# Fitting a minibinder to ribosomal protein S12

The surface this binder covers is mostly helical, with leucine, alanine, cysteine and tyrosine side chains lying among polar and charged ones. It belongs to 40S ribosomal protein S12 from Oxymonadida, a component of the small ribosomal subunit.

Target sequence: MTADPIAQVEVPAQPPLTLEGALQSILRSALVHGKLHRGVREVCKALDKGRLTLCVLASSCDEQSYVKLVEALCKQRNVPILRVESGQDLGQWVGLCKIDKDGKARKIVNCSVAGITDVGIDKESYKFISEYLNKSNN

Starting binder, 72 residues: NNSKRARIKILLEELAEMIKNDENASEEDEKIIKKIIRLFKNGASEEEIKKEFKKLSSKYEEFLEIFEIFIQ

Every structure and outcome here is a computed view of the interface, not a laboratory measurement.

The binder meets the target through helices 1 and 4. Helix 1 supplies Arg7, Ile10, Leu11, Glu14 and Met18, while helix 4 supplies Glu62, Phe63, Ile66, Ile69 and Phe70. All swaps are in the binder. Each mutant is built on, and compared with, the working design, meaning the best so far, and its swaps carry forward only if it improves on that design.

## The binder's periphery and helix 4

Following p.Glu46Asp, how does the binder compare with the starting design? It is predicted to bind comparably. Binder position 46 sits on helix 3, where neither acid makes a lasting contact with the target.

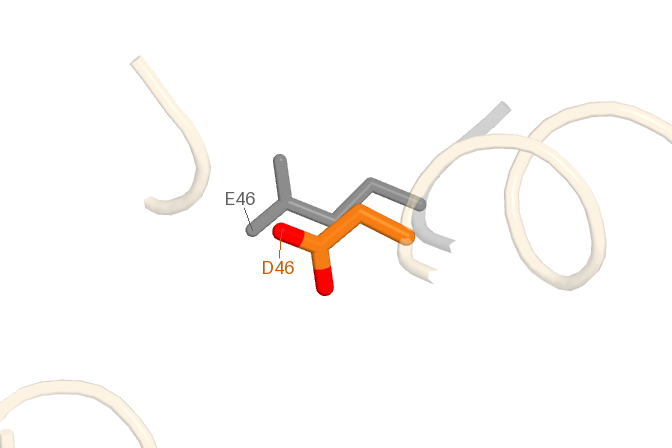
The p.Glu46Asp swap, with the old side chain gray and the new one orange; target residues, blue in these close-ups, are too distant to appear here. Throughout, dashed lines are the polar contacts of just the one model drawn; some don't hold up in repeat predictions, and the text doesn't count them.

Does p.Asn2Tyr with p.Phe70Tyr raise binding? It doesn't; predicted binding falls sharply, and the mutant has no reliable placement. Binder Asn2 only grazes the target, whereas Phe70 rests against target Cys44, Asp48 and Leu73. An added hydroxyl may be hard to accommodate there, though either swap could be responsible.

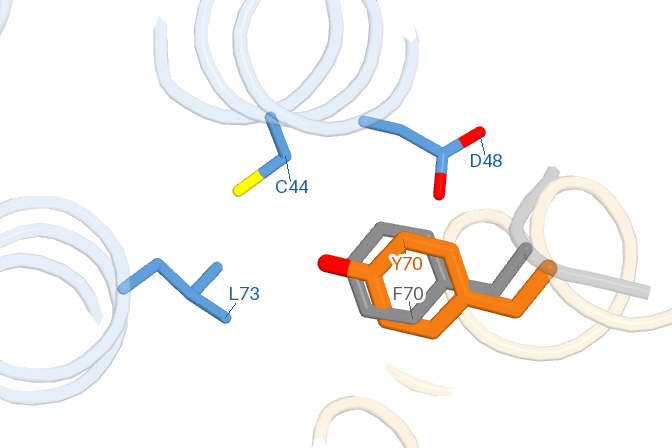
The p.Phe70Tyr swap beside target Cys44, Asp48 and Leu73.

Has the p.Phe63Tyr version improved on the working design? No, modelled binding is on a par. Both rings lie against target Tyr66 and Leu69, so this position seems to have room for a hydroxyl without profiting from it.

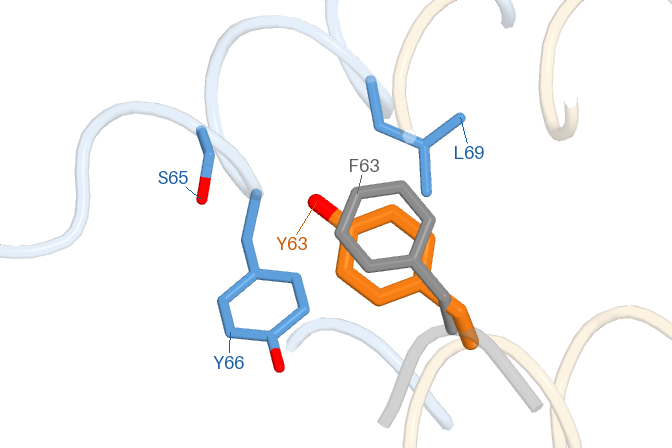
The p.Phe63Tyr swap with target Ser65, Tyr66 and Leu69.

Does the mutant carrying p.Glu62Tyr and p.Ile66Leu bind more tightly or more loosely? Far more loosely, by prediction, with no clear bound arrangement. In the working design, Glu62 touches target Tyr66 and Ile66 touches target Cys44. A bulky ring at the first position or altered branching at the second could spoil the fit.

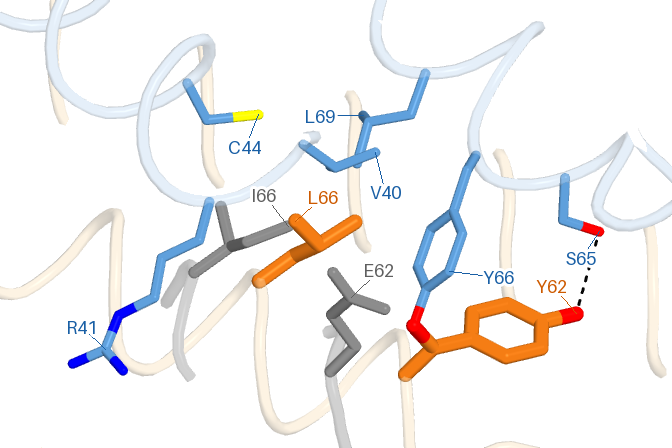
The p.Glu62Tyr and p.Ile66Leu swaps among target Val40, Arg41, Cys44, Ser65, Tyr66 and Leu69.

## Helix 1 and the target's charged residues

If only improvements are worth keeping, does p.Asn2Arg with p.Glu14Asp qualify? It doesn't; predicted binding goes down, and the placement becomes uncertain. Binder Glu14 lies along target Lys68 and Leu69, which a shorter aspartate may struggle to reach. The new binder Arg2 could also be repelled by target Arg77.

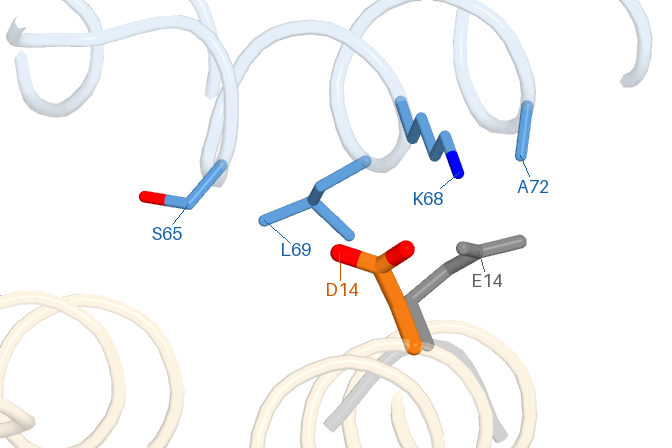
The p.Glu14Asp swap near target Ser65, Lys68, Leu69 and Ala72.

Following p.Ser3Glu, how does the binder compare? It is predicted to bind better, and becomes the working design. Binder Ser3, early in helix 1, has no stable partner, but glutamate forms a salt bridge with target Arg77. Its added reach and negative charge plausibly explain the gain.

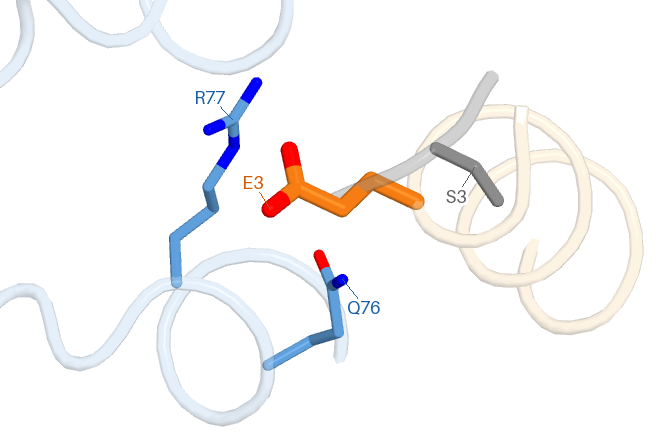
The p.Ser3Glu swap with target Gln76 and Arg77.

Do p.Leu11Val and p.Ile69Asp together raise binding? They do, by a large predicted margin, and both join Glu3 in the working design. Binder Val11 keeps the leucine's contact with target Leu69. On helix 4, Ile69 offers only a hydrocarbon surface to target Arg41 and Lys45; aspartate makes a salt bridge to the arginine and still touches the lysine.

Helix 1 contacts change too. Binder Lys4 pairs with target Asp48, and binder Arg7 gains hydrogen bonds to that residue's backbone and to target Gln76, although the bridge from binder Glu3 to target Arg77 disappears. Charge matching is an appealing explanation, but this mutant alone cannot divide the credit between its swaps.

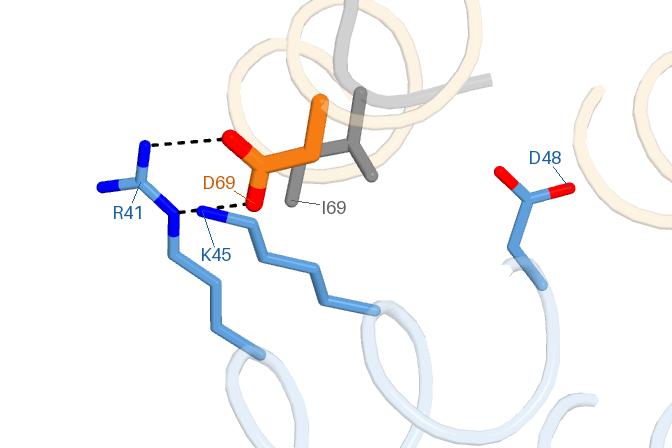
The p.Ile69Asp swap beside target Arg41, Lys45 and Asp48.

## The binder's aromatic side chains and their neighbours

Has binding improved with p.Arg7Trp and p.Phe63Asp? No, it has declined steeply in the prediction, and no convincing complex emerges. Tryptophan cannot reproduce binder Arg7's salt bridge to target Asp48. Aspartate at binder position 63 puts a charge where a ring covers target Tyr66 and Leu69. Either change could be costly.

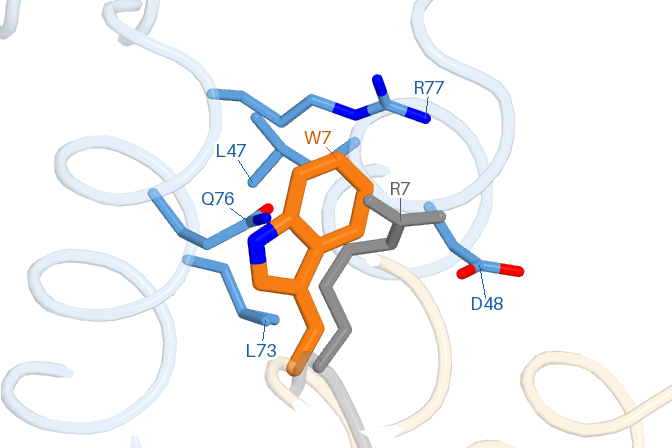
The p.Arg7Trp swap, laid onto the earlier design's pose, with target Leu47, Asp48, Leu73, Gln76 and Arg77.

Does p.Glu14Lys with p.Phe70Gln make the binder hold more tightly or more loosely? Much more loosely, as modelled, and its position on the target is unresolved. The lysine brings positive charge near target Lys68, while the glutamine removes the ring that meets target Cys44 and Leu73. This pair does not separate the two effects.

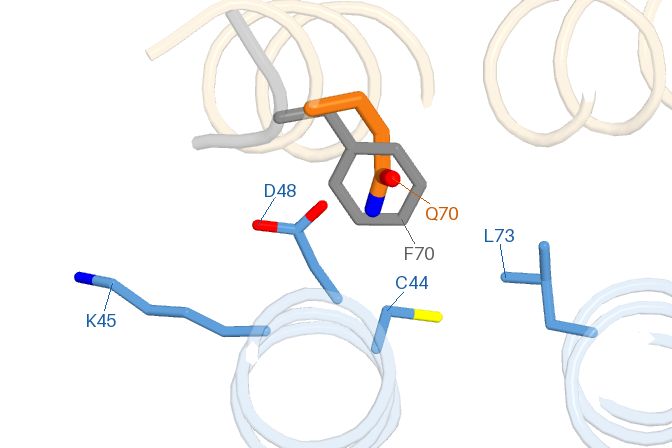
The p.Phe70Gln swap near target Cys44, Lys45, Asp48 and Leu73.

Does p.Met18His with p.Phe63Trp qualify as an improvement? It doesn't; computed binding is flat. Binder His18 touches target Ser65 just as methionine does. Binder Trp63 keeps target Tyr66 and Leu69 and also reaches Ser65, while binder Glu62 gains a hydrogen bond to target Tyr66. Extra contacts need not make a better design.

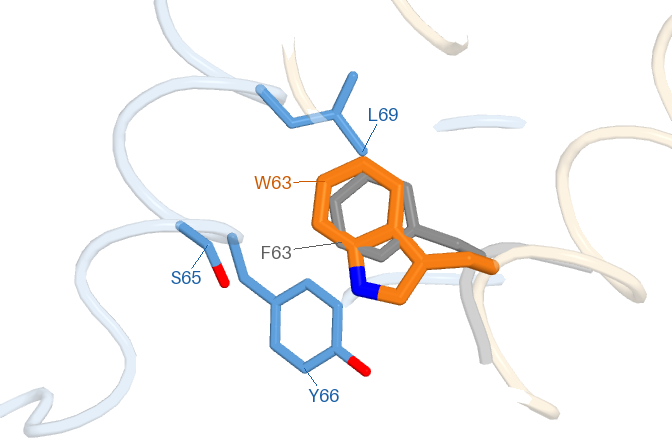
The p.Phe63Trp swap with target Ser65, Tyr66 and Leu69.

## Target Arg41, Lys45 and Asp48, and the interface margins

Following p.Asp69Ile, how does the binder compare with the working design? It is predicted to bind far worse. The restored isoleucine touches target Cys44, Lys45 and Asp48, but the salt bridge to target Arg41 is gone. Binder Lys4 and Arg7 also lose contacts with target Asp48, though binder Ile66 picks up target Val40 and Leu69. Because binder Val11 stays in place, this reversal isolates the aspartate as important to the working design.

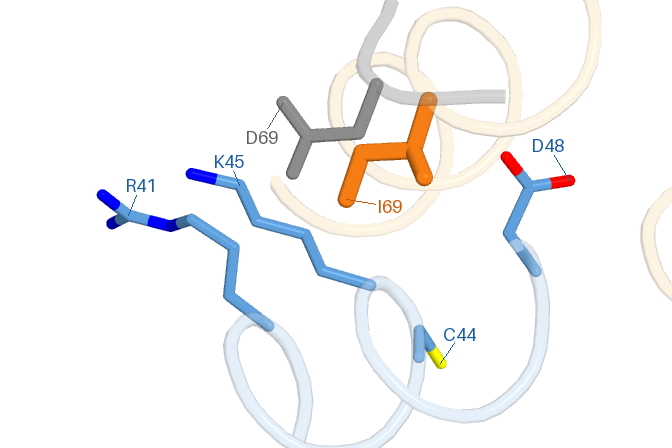
The p.Asp69Ile swap among target Arg41, Cys44, Lys45 and Asp48.

Does p.Asp69Ile raise binding when joined by p.Glu3Ala? It doesn't; predicted binding again drops a long way. Binder Glu3 by now only brushes target Gln76, and alanine has no regular partner. The bridges from binder Asp69 to target Arg41 and from binder Lys4 to target Asp48 vanish again, so losing the aspartate probably suffices to explain the result.

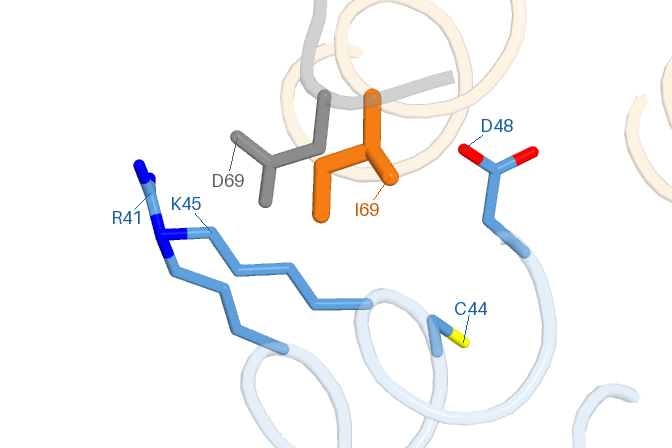
The p.Asp69Ile swap in this double mutant, with target Arg41, Cys44, Lys45 and Asp48.

Has the p.Lys4Arg version improved binding? No, the prediction puts it level with the working design. Binder Lys4 forms a salt bridge with target Asp48, whereas arginine settles on no target residue. That bridge therefore looks dispensable on its own.

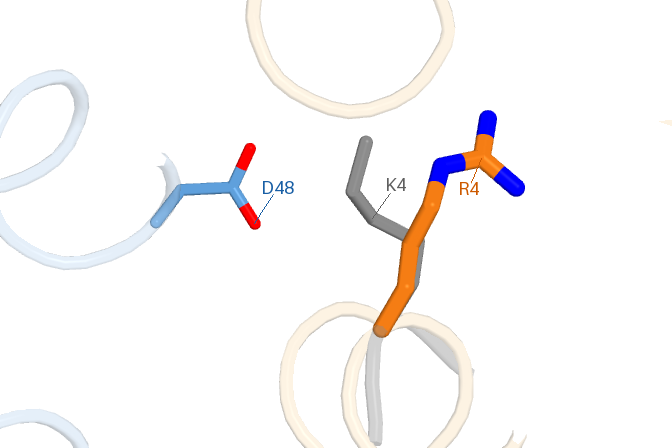
The p.Lys4Arg swap near target Asp48.

Does the p.Leu39Met mutant bind more tightly or more loosely? Neither; it is expected to bind about as well. One hydrophobic side chain replaces another on binder helix 2, and neither engages the target consistently.

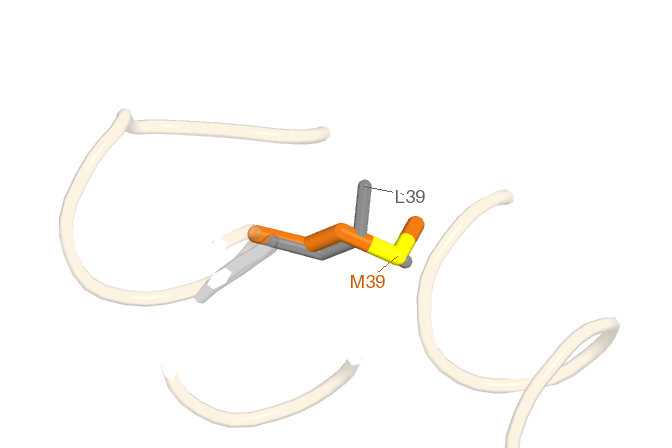
The p.Leu39Met swap, with no target residue near enough to draw.

Do p.Ala6Gln and p.Glu65Asp earn a place in the working design? They don't; modelled binding is flat. Binder position 6 skims target Gln76 with either side chain. At binder position 65, on helix 4, both acids form a salt bridge with target Arg41, so the shorter reach appears sufficient.

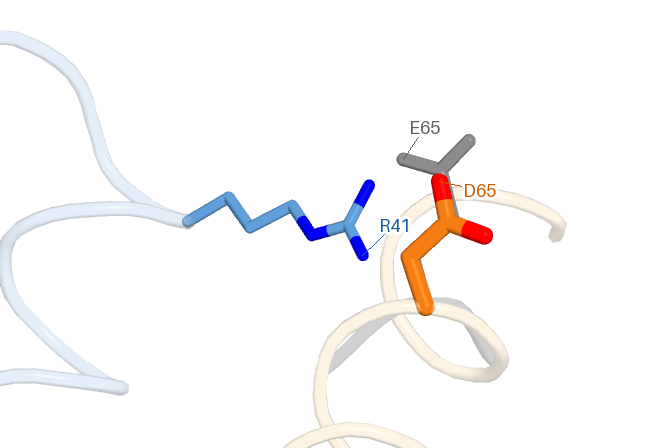
The p.Glu65Asp swap beside target Arg41.

Following p.Asp69Glu, how does the binder compare? It is predicted to bind worse. Glutamate keeps the salt bridge to target Arg41 and even adds one to Lys45. Elsewhere, however, binder Lys4 loses its bridge to target Asp48, and binder Arg7 its hydrogen bond to target Gln76. The longer acid may satisfy its own partners while seating helix 1 less well.

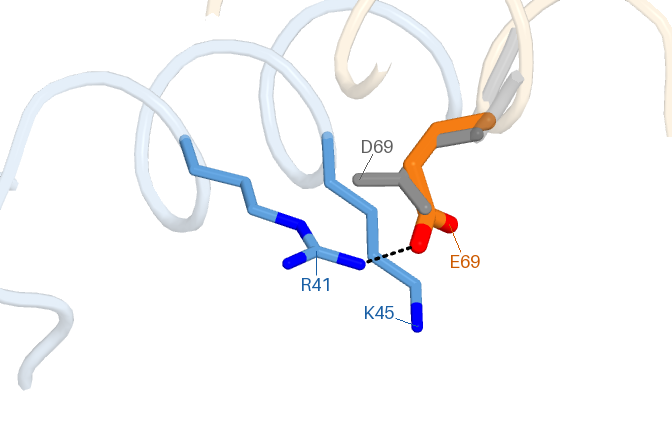
The p.Asp69Glu swap with target Arg41 and Lys45.

## Around target Leu69 and Leu73

Does p.Phe70Asn raise binding? It doesn't; it greatly lowers predicted binding and leaves no dependable pose. This time the loss of binder Phe70 stands alone. A small polar amide probably cannot replace the ring against target Cys44, Asp48 and Leu73. The earlier tyrosine and glutamine mutants, though each carries a second swap, also fit a preference for a wholly nonpolar ring.

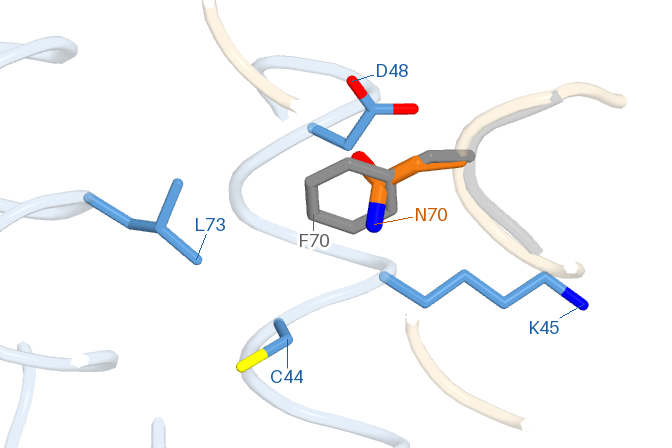
The p.Phe70Asn swap, laid onto the earlier design's pose, with target Cys44, Lys45, Asp48 and Leu73.

Has binding improved with p.Arg7Trp and p.Glu65Leu? No, computed binding has declined heavily. Binder Trp7 lies against target Leu47, Asp48, Leu73 and Arg77, but lacks arginine's salt bridge and hydrogen bonds. Binder Leu65 touches target Arg41 without pairing with its charge. Binder Phe70 also loses target Leu73, and the binder's Lys4 bridge goes as its Glu3 bridge returns. Trading polar partnerships for hydrophobic bulk seems unfavorable, although neither swap is tested alone.

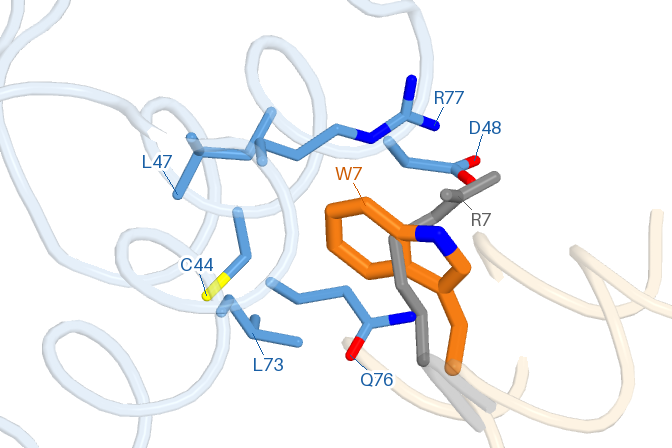
The p.Arg7Trp swap among target Cys44, Leu47, Asp48, Leu73, Gln76 and Arg77.

Does p.Glu14Lys with p.Asp69Glu qualify for keeping? It doesn't; predicted binding goes down. Binder Lys14 retains the contacts with target Lys68 and Leu69, and binder Glu69 again bridges target Arg41 and Lys45. The binder regains its Glu3 bridge but loses its Lys4 bridge and Ile66's contact with target Arg41. Since p.Asp69Glu is already a setback alone, the lysine's share is unclear.

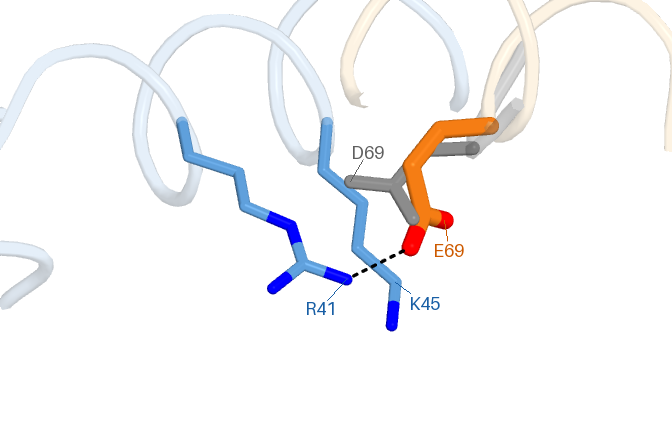
The p.Asp69Glu swap in this double mutant, beside target Arg41 and Lys45.

## The whole interface

The best design overall carries p.Ser3Glu, p.Leu11Val and p.Ile69Asp. It is predicted to bind far better than the start, with a confidently modelled interface.

Final sequence: NNEKRARIKIVLEELAEMIKNDENASEEDEKIIKKIIRLFKNGASEEEIKKEFKKLSSKYEEFLEIFEDFIQ

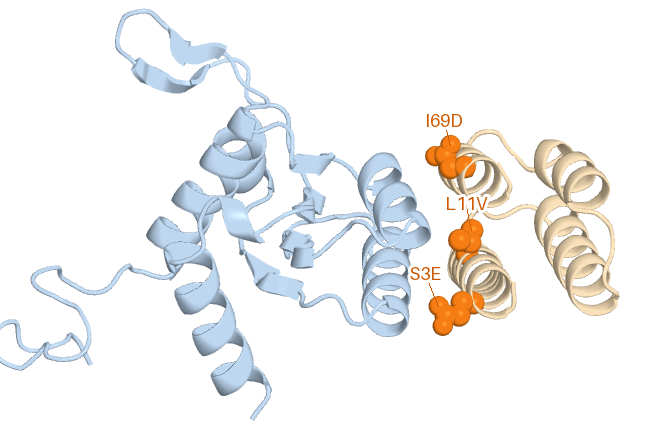
The final complex, with the target pale blue, the binder pale orange and the side chains that differ from the start as orange spheres.

The predictions favor a binder that covers the target's nonpolar patch and matches the charges around it. The clearest evidence concerns two neighbours on binder helix 4. Position 69 does best with aspartate facing target Arg41 and Lys45: glutamate is worse and isoleucine far worse. Position 70 favors phenylalanine against target Cys44 and Leu73, and every mutant with a more polar residue there fares badly.

On binder helix 1, the predictions favor Arg7 for its bonds to target Asp48 and Gln76, though that evidence comes from paired swaps. Binder Ile10 and Val11 supply nonpolar contact, and Glu3 helps when introduced, although its salt bridge does not persist. Binder position 63 accepts phenylalanine, tyrosine or tryptophan against target Tyr66 and Leu69, and binder position 65 accepts either acid.

The swaps to avoid are those that lengthen or neutralize binder Asp69 or make Phe70 polar, and probably those that replace Arg7 with hydrophobic bulk or the ring at position 63 with a charge.